Target, a DUF86 domain-containing protein: MNSGDLQRIMHILTYCRDIESFIKRFGMDYQAFIMDRAYFNAVSMCILQIGELANGLSVEFREETKEQMQWDLIRGMRNWLAHAYTEMDENVIWETATNSIPVLLHFCKKVIAQVTNDKGL

Starting minibinder: MTKDQANAFRLVFVVMDLKDLAKLFKKHGVDAEKHLDKMAEVREIFQGDEPFEKYAAYAAEHPEIQAMQEAFLEHEDELFDAGVAALDRKLNQ

Folding the sequences together gives this model.
Amino acid sequence: MNSGDLQRIMHILTYCRDIESFIKRFGMDYQAFIMDRAYFNAVSMCILQIGELANGLSVEFREETKEQMQWDLIRGMRNWLAHAYTEMDENVIWETATNSIPVLLHFCKKVIAQVTNDKGL
Amino acid sequence: MTKDQANAFRLVFVVMDLKDLAKLFKKHGVDAEKHLDKMAEVREIFQGDEPFEKYAAYAAEHPEIQAMQEAFLEHEDELFDAGVAALDRKLNQ
């Protein structure tokens, strides 16, 4: 795992934390999500950025971690999000934010903590 | 501590300015600023061989370090994120 991959994982974690914070602030409630454009847009922007960052991860890193993370799905988030946002498909974005992002958040924490141990930092 | 938690705890001691880390512990009721010397020894242990075995032995004799560990586990997301921010700054220098 190179330093560019590590920095991208740290930035992905930050966006995952932002989504977590927005859910806490606005509520874990789908009706609130679809009724509040600020809530919808804030979460959607974070998911877009996560997809962009995942596209920048090295092939080596994605191959080493493929048993733990379905990177093809995460990397595709930018393209399908642009479509989902344009179509105002709140359900797809909500499912991603509430089901997929917590898994990704946990994975990012594990990787970051492990690299400092493995690299002797 | 689980293995993942231990790795996270090590990260903050290795990467952060120890005075900054002590301020975070003080925010959560642990007066770590009085024990910067012991925090520095924990850092050295974590940077050496057999870090978690040696840390466990050191912590067993140092209640102030045990208190920091308890505060870390109770406020793990906040302290870990501070460690990540410190790591990010190092990588951009």

All structures and outcomes here came from computational prediction, and none was measured in a laboratory.

## Design 1

With N7D and A56E, predicted affinity was essentially unchanged, and the starting sequence remained the current lead. On binder helix 1, N7 had rested against target A113, whereas D7 lay against target N117 and hydrogen-bonded to it, perhaps an even trade. Position 56, on helix 4, had no persistent target contact before or after.

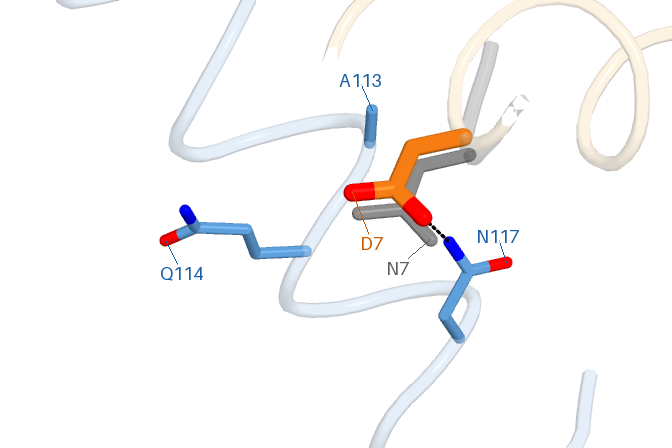
N7D near target A113, Q114 and N117, with the old side chain gray, the new one orange and target residues blue. In every panel, a dashed line is a polar contact in that particular model; the discussion ignores those that don't recur across predictions.

## Design 2

The design carrying Q47W and D81E was predicted to bind worse. In the lead, Q47 on helix 3 hydrogen-bonded to the backbone of target L121, and D81 on helix 5 formed a salt bridge with target R17. The variant could not be placed reliably, so either the bulky indole or the longer acid may have been responsible.

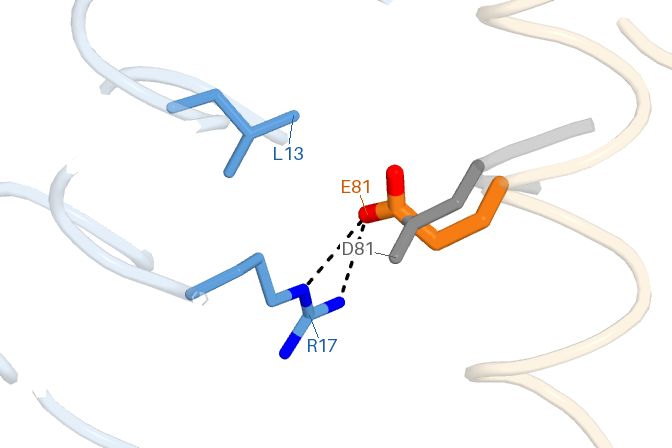
D81E beside target L13 and R17.

## Design 3

N7I and L91R sharply decreased predicted affinity. Binder N7 had touched target A113, and L91 on helix 5 had leaned on target L6 and Q7. No dependable binding geometry emerged, but a charged arginine would plausibly be a poor partner for the nonpolar L6.

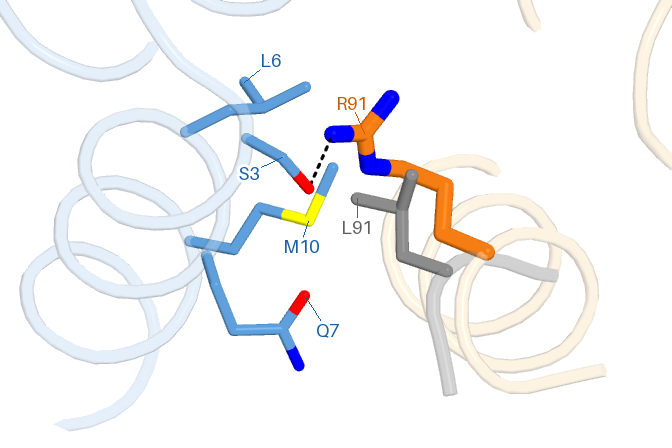
L91R with target S3, L6, Q7 and M10.

## Design 4

V14T and L87A were predicted to stabilize the complex, and both were carried forward. Binder V14 (helix 1) had packed against target L121, and L87 (helix 5) against target M10; their replacements only grazed the target. Elsewhere, binder N7 gained a backbone hydrogen bond to target N117, V15 reached target L121, and D88 hydrogen-bonded to target H11, while R10 lost its bond to the backbone of target T116. Removing bulk may have let neighbouring residues settle more favorably, although neither change was tested alone.

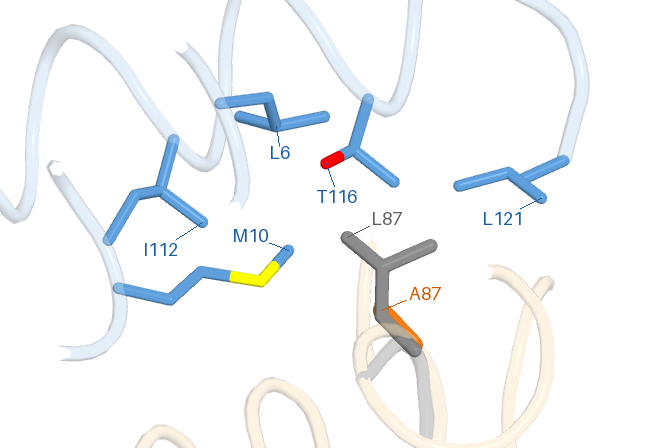
L87A among target L6, M10, I112, T116 and L121.

## Design 5

L11V with E76Y made binding much less likely, by the model. In the current lead, L11 on helix 1 sat against target I112, A113 and T116, and E76 on helix 5 paired with target K109. The variant's placement was uncertain, but valine has less reach than leucine, and neutral tyrosine cannot form a salt bridge.

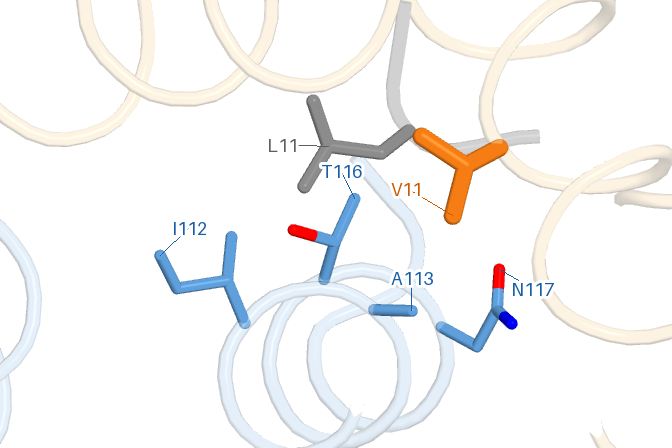
L11V facing target I112, A113, T116 and N117.

## Design 6

Predicted affinity decreased with A87V and L91F. Binder V87 made fuller contact with target M10 than alanine had, while F91 kept target L6, Q7 and M10, added S3 and lost L121. On helix 1, N7 lost its backbone hydrogen bond to target N117, R10 its contact with that residue, and L11 its contact with target I112. The added bulk on helix 5 may have loosened the fit of helix 1.

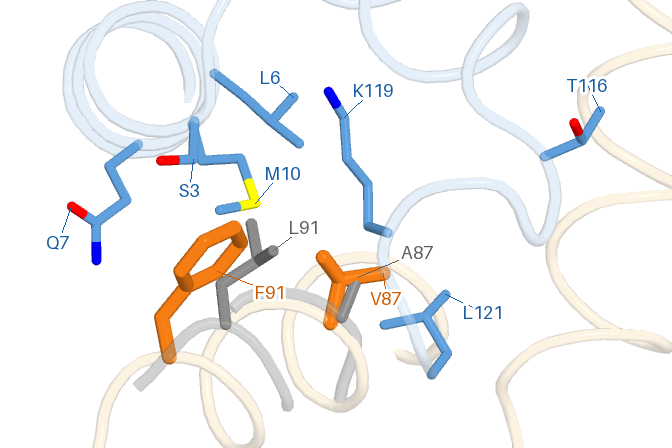
L91F and A87V with target residues including S3, L6, Q7, M10 and L121.

## Design 7

V15E and D77Q were predicted to destabilize the complex severely. Binder V15 (helix 1) had packed against target L121. D77 (helix 5) had formed salt bridges with target R17 and K109, while lying near the like-charged target E20. No reliable arrangement was found; losing those bridges, or charging a hydrophobic contact, probably outweighed any relief of repulsion.

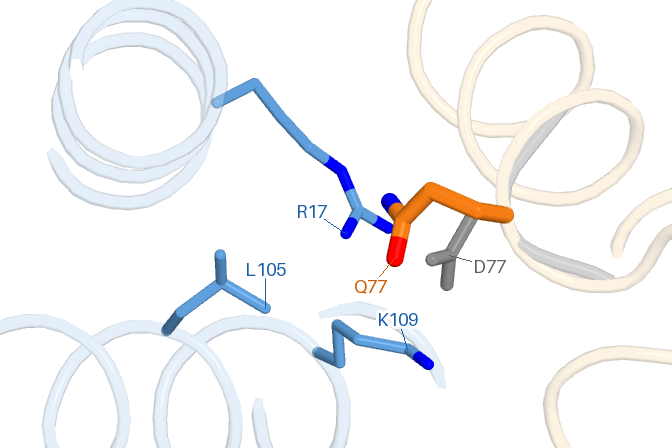
D77Q overlaid on the earlier design's pose, near target R17, L105 and K109.

## Design 8

Combining L11W with D81K gave a design predicted to bind far worse. Its contacts could not be assigned with confidence. Lysine put a positive charge where binder D81 had paired with target R17, making repulsion likely, and tryptophan may have been too large for the place L11 occupied against target I112, A113 and T116.

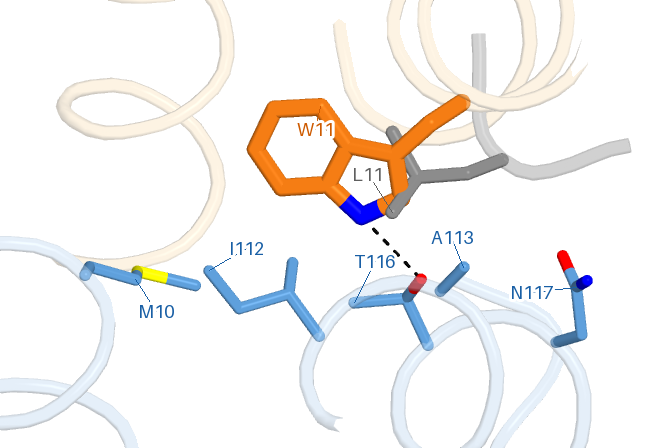
L11W near target M10, I112, A113, T116 and N117.

## Design 9

D77M and V84I caused a large decrease in predicted affinity. Methionine removed the binder charge that had engaged target R17 and K109, and isoleucine enlarged a helix 5 side chain already nestled against target M10, L13 and I112. Without a trustworthy structure, lost attraction could not be distinguished from crowding.

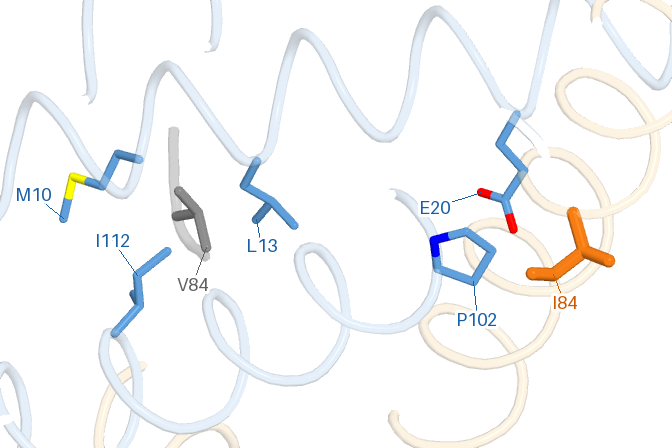
V84I superimposed on the earlier design's pose, with target residues including M10, L13 and I112.

## Design 10

By the model, the R10Y and F80Y design was far less likely to bind. In the lead, R10 on helix 1 lay against target N117, and F80 on helix 5 fitted among target L13, K109, I112 and A113. The new interface was unresolved, but a hydroxyl could be costly to bury in the largely nonpolar surroundings of F80.

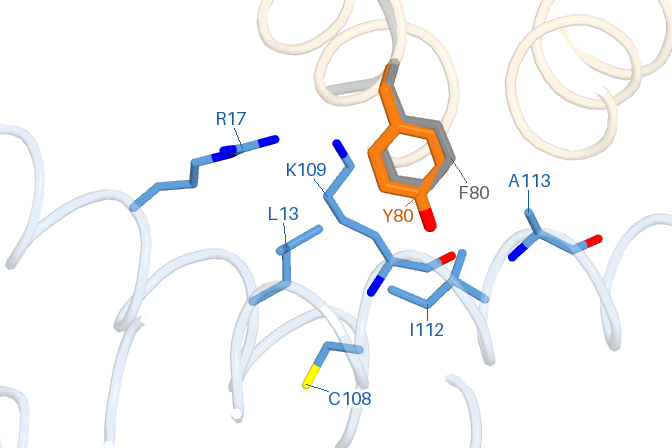
F80Y laid onto the earlier design's pose, with target residues including L13, K109, I112 and A113.

## Design 11

D88N together with L91A was predicted to destabilize the complex greatly. Binder D88, on helix 5, had hydrogen-bonded to target Q7 and H11 and touched M10, while L91 had covered target L6, Q7, M10 and L121. The variant had no well-defined position. Alanine would be expected to give up much of that packing, and an amide generally accepts hydrogen bonds less strongly than a carboxylate.

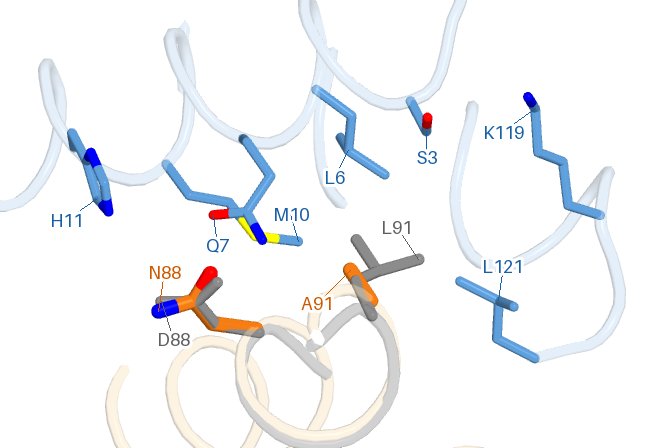
D88N and L91A with target residues including L6, Q7, M10, H11 and L121.

## Design 12

Predicted affinity fell steeply with E76K and D77K. These changes reversed the binder charges that had paired with target K109 and, for D77, with target R17 as well. Repulsion from this basic patch was the likely cause, though the predicted geometry was too uncertain to show it.

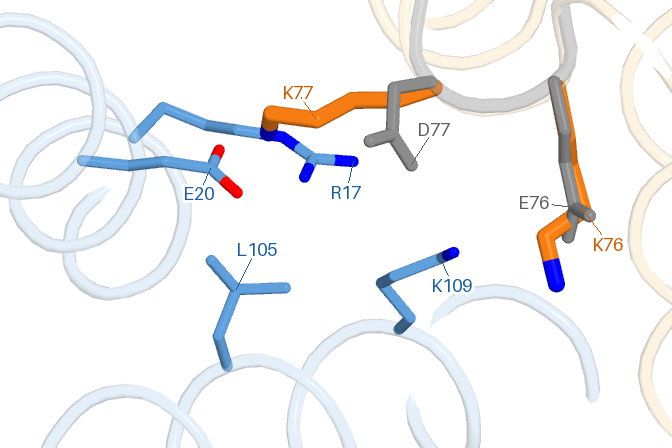
D77K and E76K overlaid on the earlier design's pose, near target R17, E20, L105 and K109.

## Design 13

With R10T and F80M, the binder was predicted to bind much worse. No clear binding mode remained. Threonine may have fallen short of target N117, which R10 had touched, and flexible methionine may have substituted poorly for the flat ring against target L13, K109, I112 and A113.

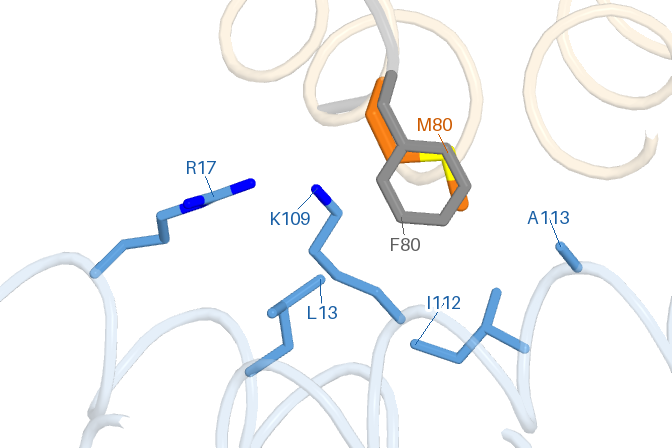
F80M superimposed on the earlier design's pose, among target L13, R17, K109, I112 and A113.

## Design 14

N7D and A87G increased predicted affinity, and this design became the current lead. Binder D7 kept the backbone hydrogen bond to target N117. G87 skimmed target M10 and L121, as alanine had, but no longer T116, and binder D88 lost contact with target M10. These contacts did not explain the gain. The neutral result in design 1 hinted that glycine mattered more, but N7D had a different background and partner there.

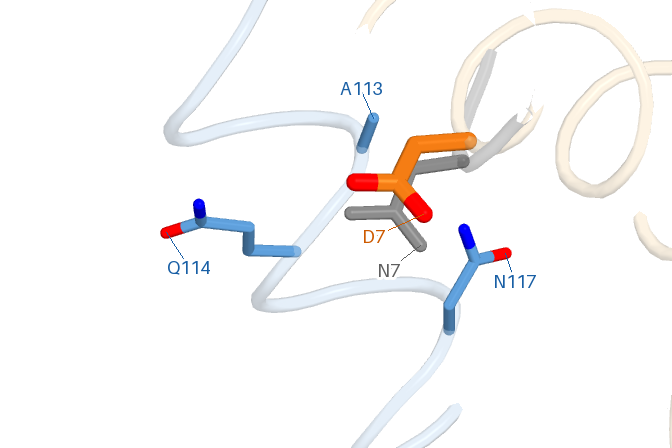
N7D beside target A113, Q114 and N117.

## Design 15

K3T plus D81E left the design far less likely to bind, according to the model. Binder K3, on helix 1, had only brushed target Q114, whereas D81 had lain against target R17 in a salt bridge. The variant could not be positioned with confidence. Together with design 2, this suggested that the acid's length mattered as well as its charge.

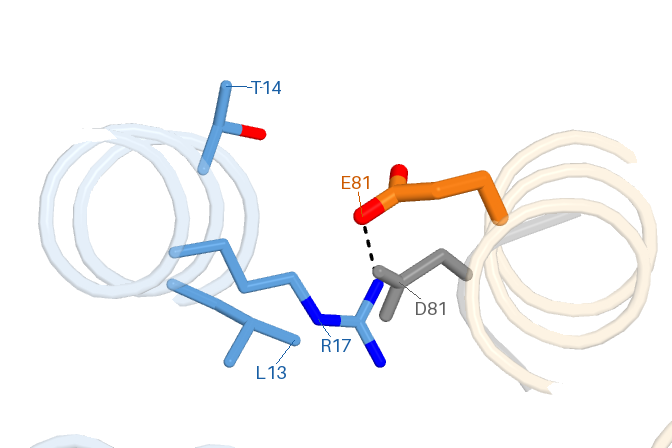
D81E near target L13, T14 and R17.

## Design 16

L11W and D81Y were predicted to destabilize the complex strongly. Binder W11 kept leucine's contacts with target I112 and A113 and hydrogen-bonded to the I112 backbone, but lost T116. Y81 lay against target L13 and R17 without the former salt bridge. Also lost were the backbone hydrogen bond from D7 to target N117, the V15 contact with target L121 and the E76 bridge to target K109. The large rings may have fitted locally at the expense of the wider interface.

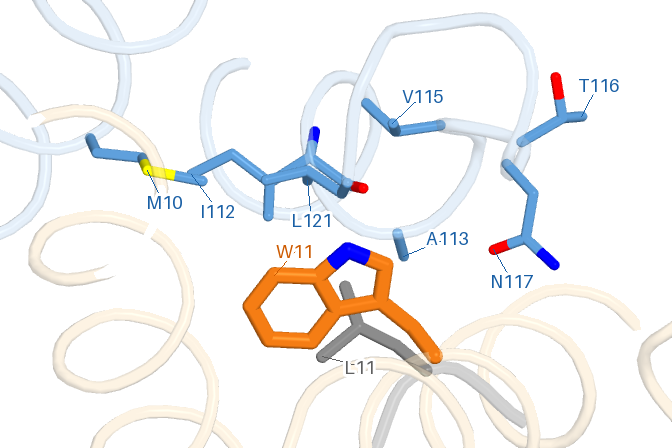
L11W with target residues including M10, I112, A113 and T116.

## Design 17

The L11F and F52Q design was predicted to bind better and took over as the current lead. Binder F11 packed against target I112 and A113 but, unlike leucine, not T116, and D7 lost its backbone hydrogen bond to target N117. Position 52, on helix 4, made no lasting target contact with either side chain. A phenyl ring may have suited the nonpolar patch, although the contacts alone did not account for the improvement.

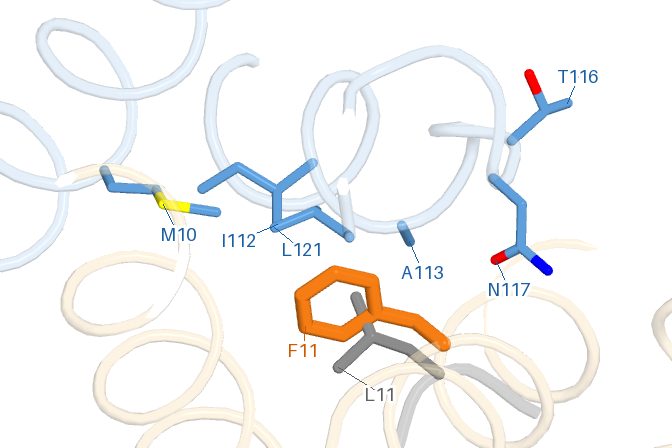
L11F with target residues including I112, A113, T116 and N117.

## Design 18

The reversion F11L, paired with D88E, greatly decreased predicted affinity. The binder shifted on the target, with L11 touching target A113 and T116 rather than I112 and A113. E88 gave up aspartate's hydrogen bonds to target Q7 and H11, instead contacting M10 and forming a salt bridge with R17.

Binder D4 exchanged packing for a salt bridge with target K110, D7 regained its bond to target N117, and V15 met target T116. However, E76 lost its bridge to target K109, and D77 its packing against target R17. Because earlier leads had tolerated L11, the longer acid was the more likely cause.

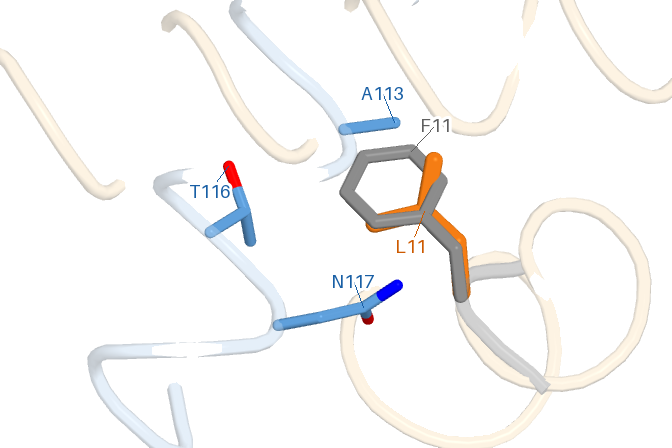
F11L near target A113, T116 and N117, with the old binder laid onto the new pose.

## Design 19

E76Q and F80H made binding much less likely in the model. Glutamine removed the charge that binder E76 had offered target K109, and histidine put a smaller, more polar ring where F80 had met target L13, K109, I112 and A113. Either could have contributed, and the predicted complex was too poorly defined to separate them.

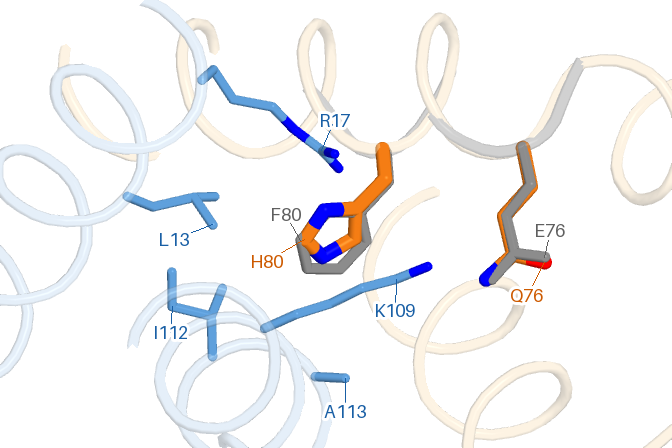
F80H and E76Q overlaid on the earlier design's pose, with target L13, R17, K109, I112 and A113.

## Final design

Design 17 was the best overall and was predicted to bind far better than the start, with a confidently modelled interface. It carried N7D, L11F, V14T, F52Q and L87G.

Final sequence: MTKDQADAFRFVFTVMDLKDLAKLFKKHGVDAEKHLDKMAEVREIFQGDEPQEKYAAYAAEHPEIQAMQEAFLEHEDELFDAGVAAGDRKLNQ

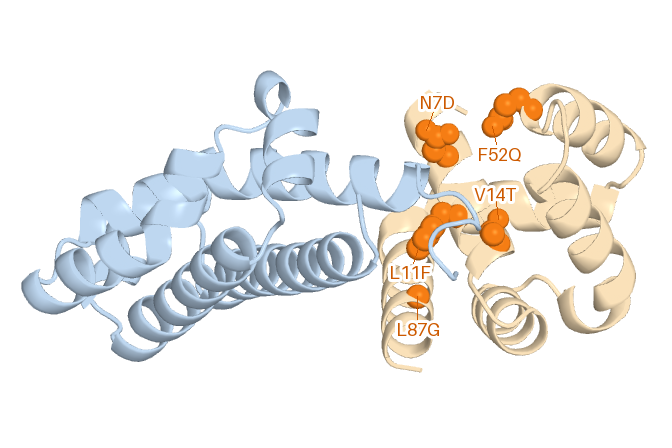
The whole final complex, with the target pale blue, the binder pale orange and side chains that differ from the start as orange spheres.

## What the predictions favored

Binder helix 5 carried most of the interface. The predictions favored hydrophobic side chains along it: F80 against target L13, K109, I112 and A113; V84 against target M10, L13 and I112; and L91 against target L6, Q7, M10 and L121. They also favored the acids E76, D77 and D81 opposite the basic patch of target K109 and R17, and the short acid D88 for hydrogen bonds to target Q7 and H11. Binder N92, never varied, also bonded to target Q7.

On helix 1, the preferred design placed nonpolar F11 on target I112 and A113 and V15 on target L121. Binder D4 touched target K110, D7 touched target A113, and R10 hydrogen-bonded to that alanine's backbone. At binder position 87, smaller residues accompanied better predicted binding despite making less contact.

Changes came in pairs, so these single-position preferences remained inferences. The predictions argued against neutralizing or reversing the helix 5 acids, lengthening D81 or D88, replacing F80 or L91, adding bulk at 84 or 87, charging position 15, and placing valine or tryptophan at 11. New local contacts did not raise predicted affinity reliably, particularly when established salt bridges were lost along the way.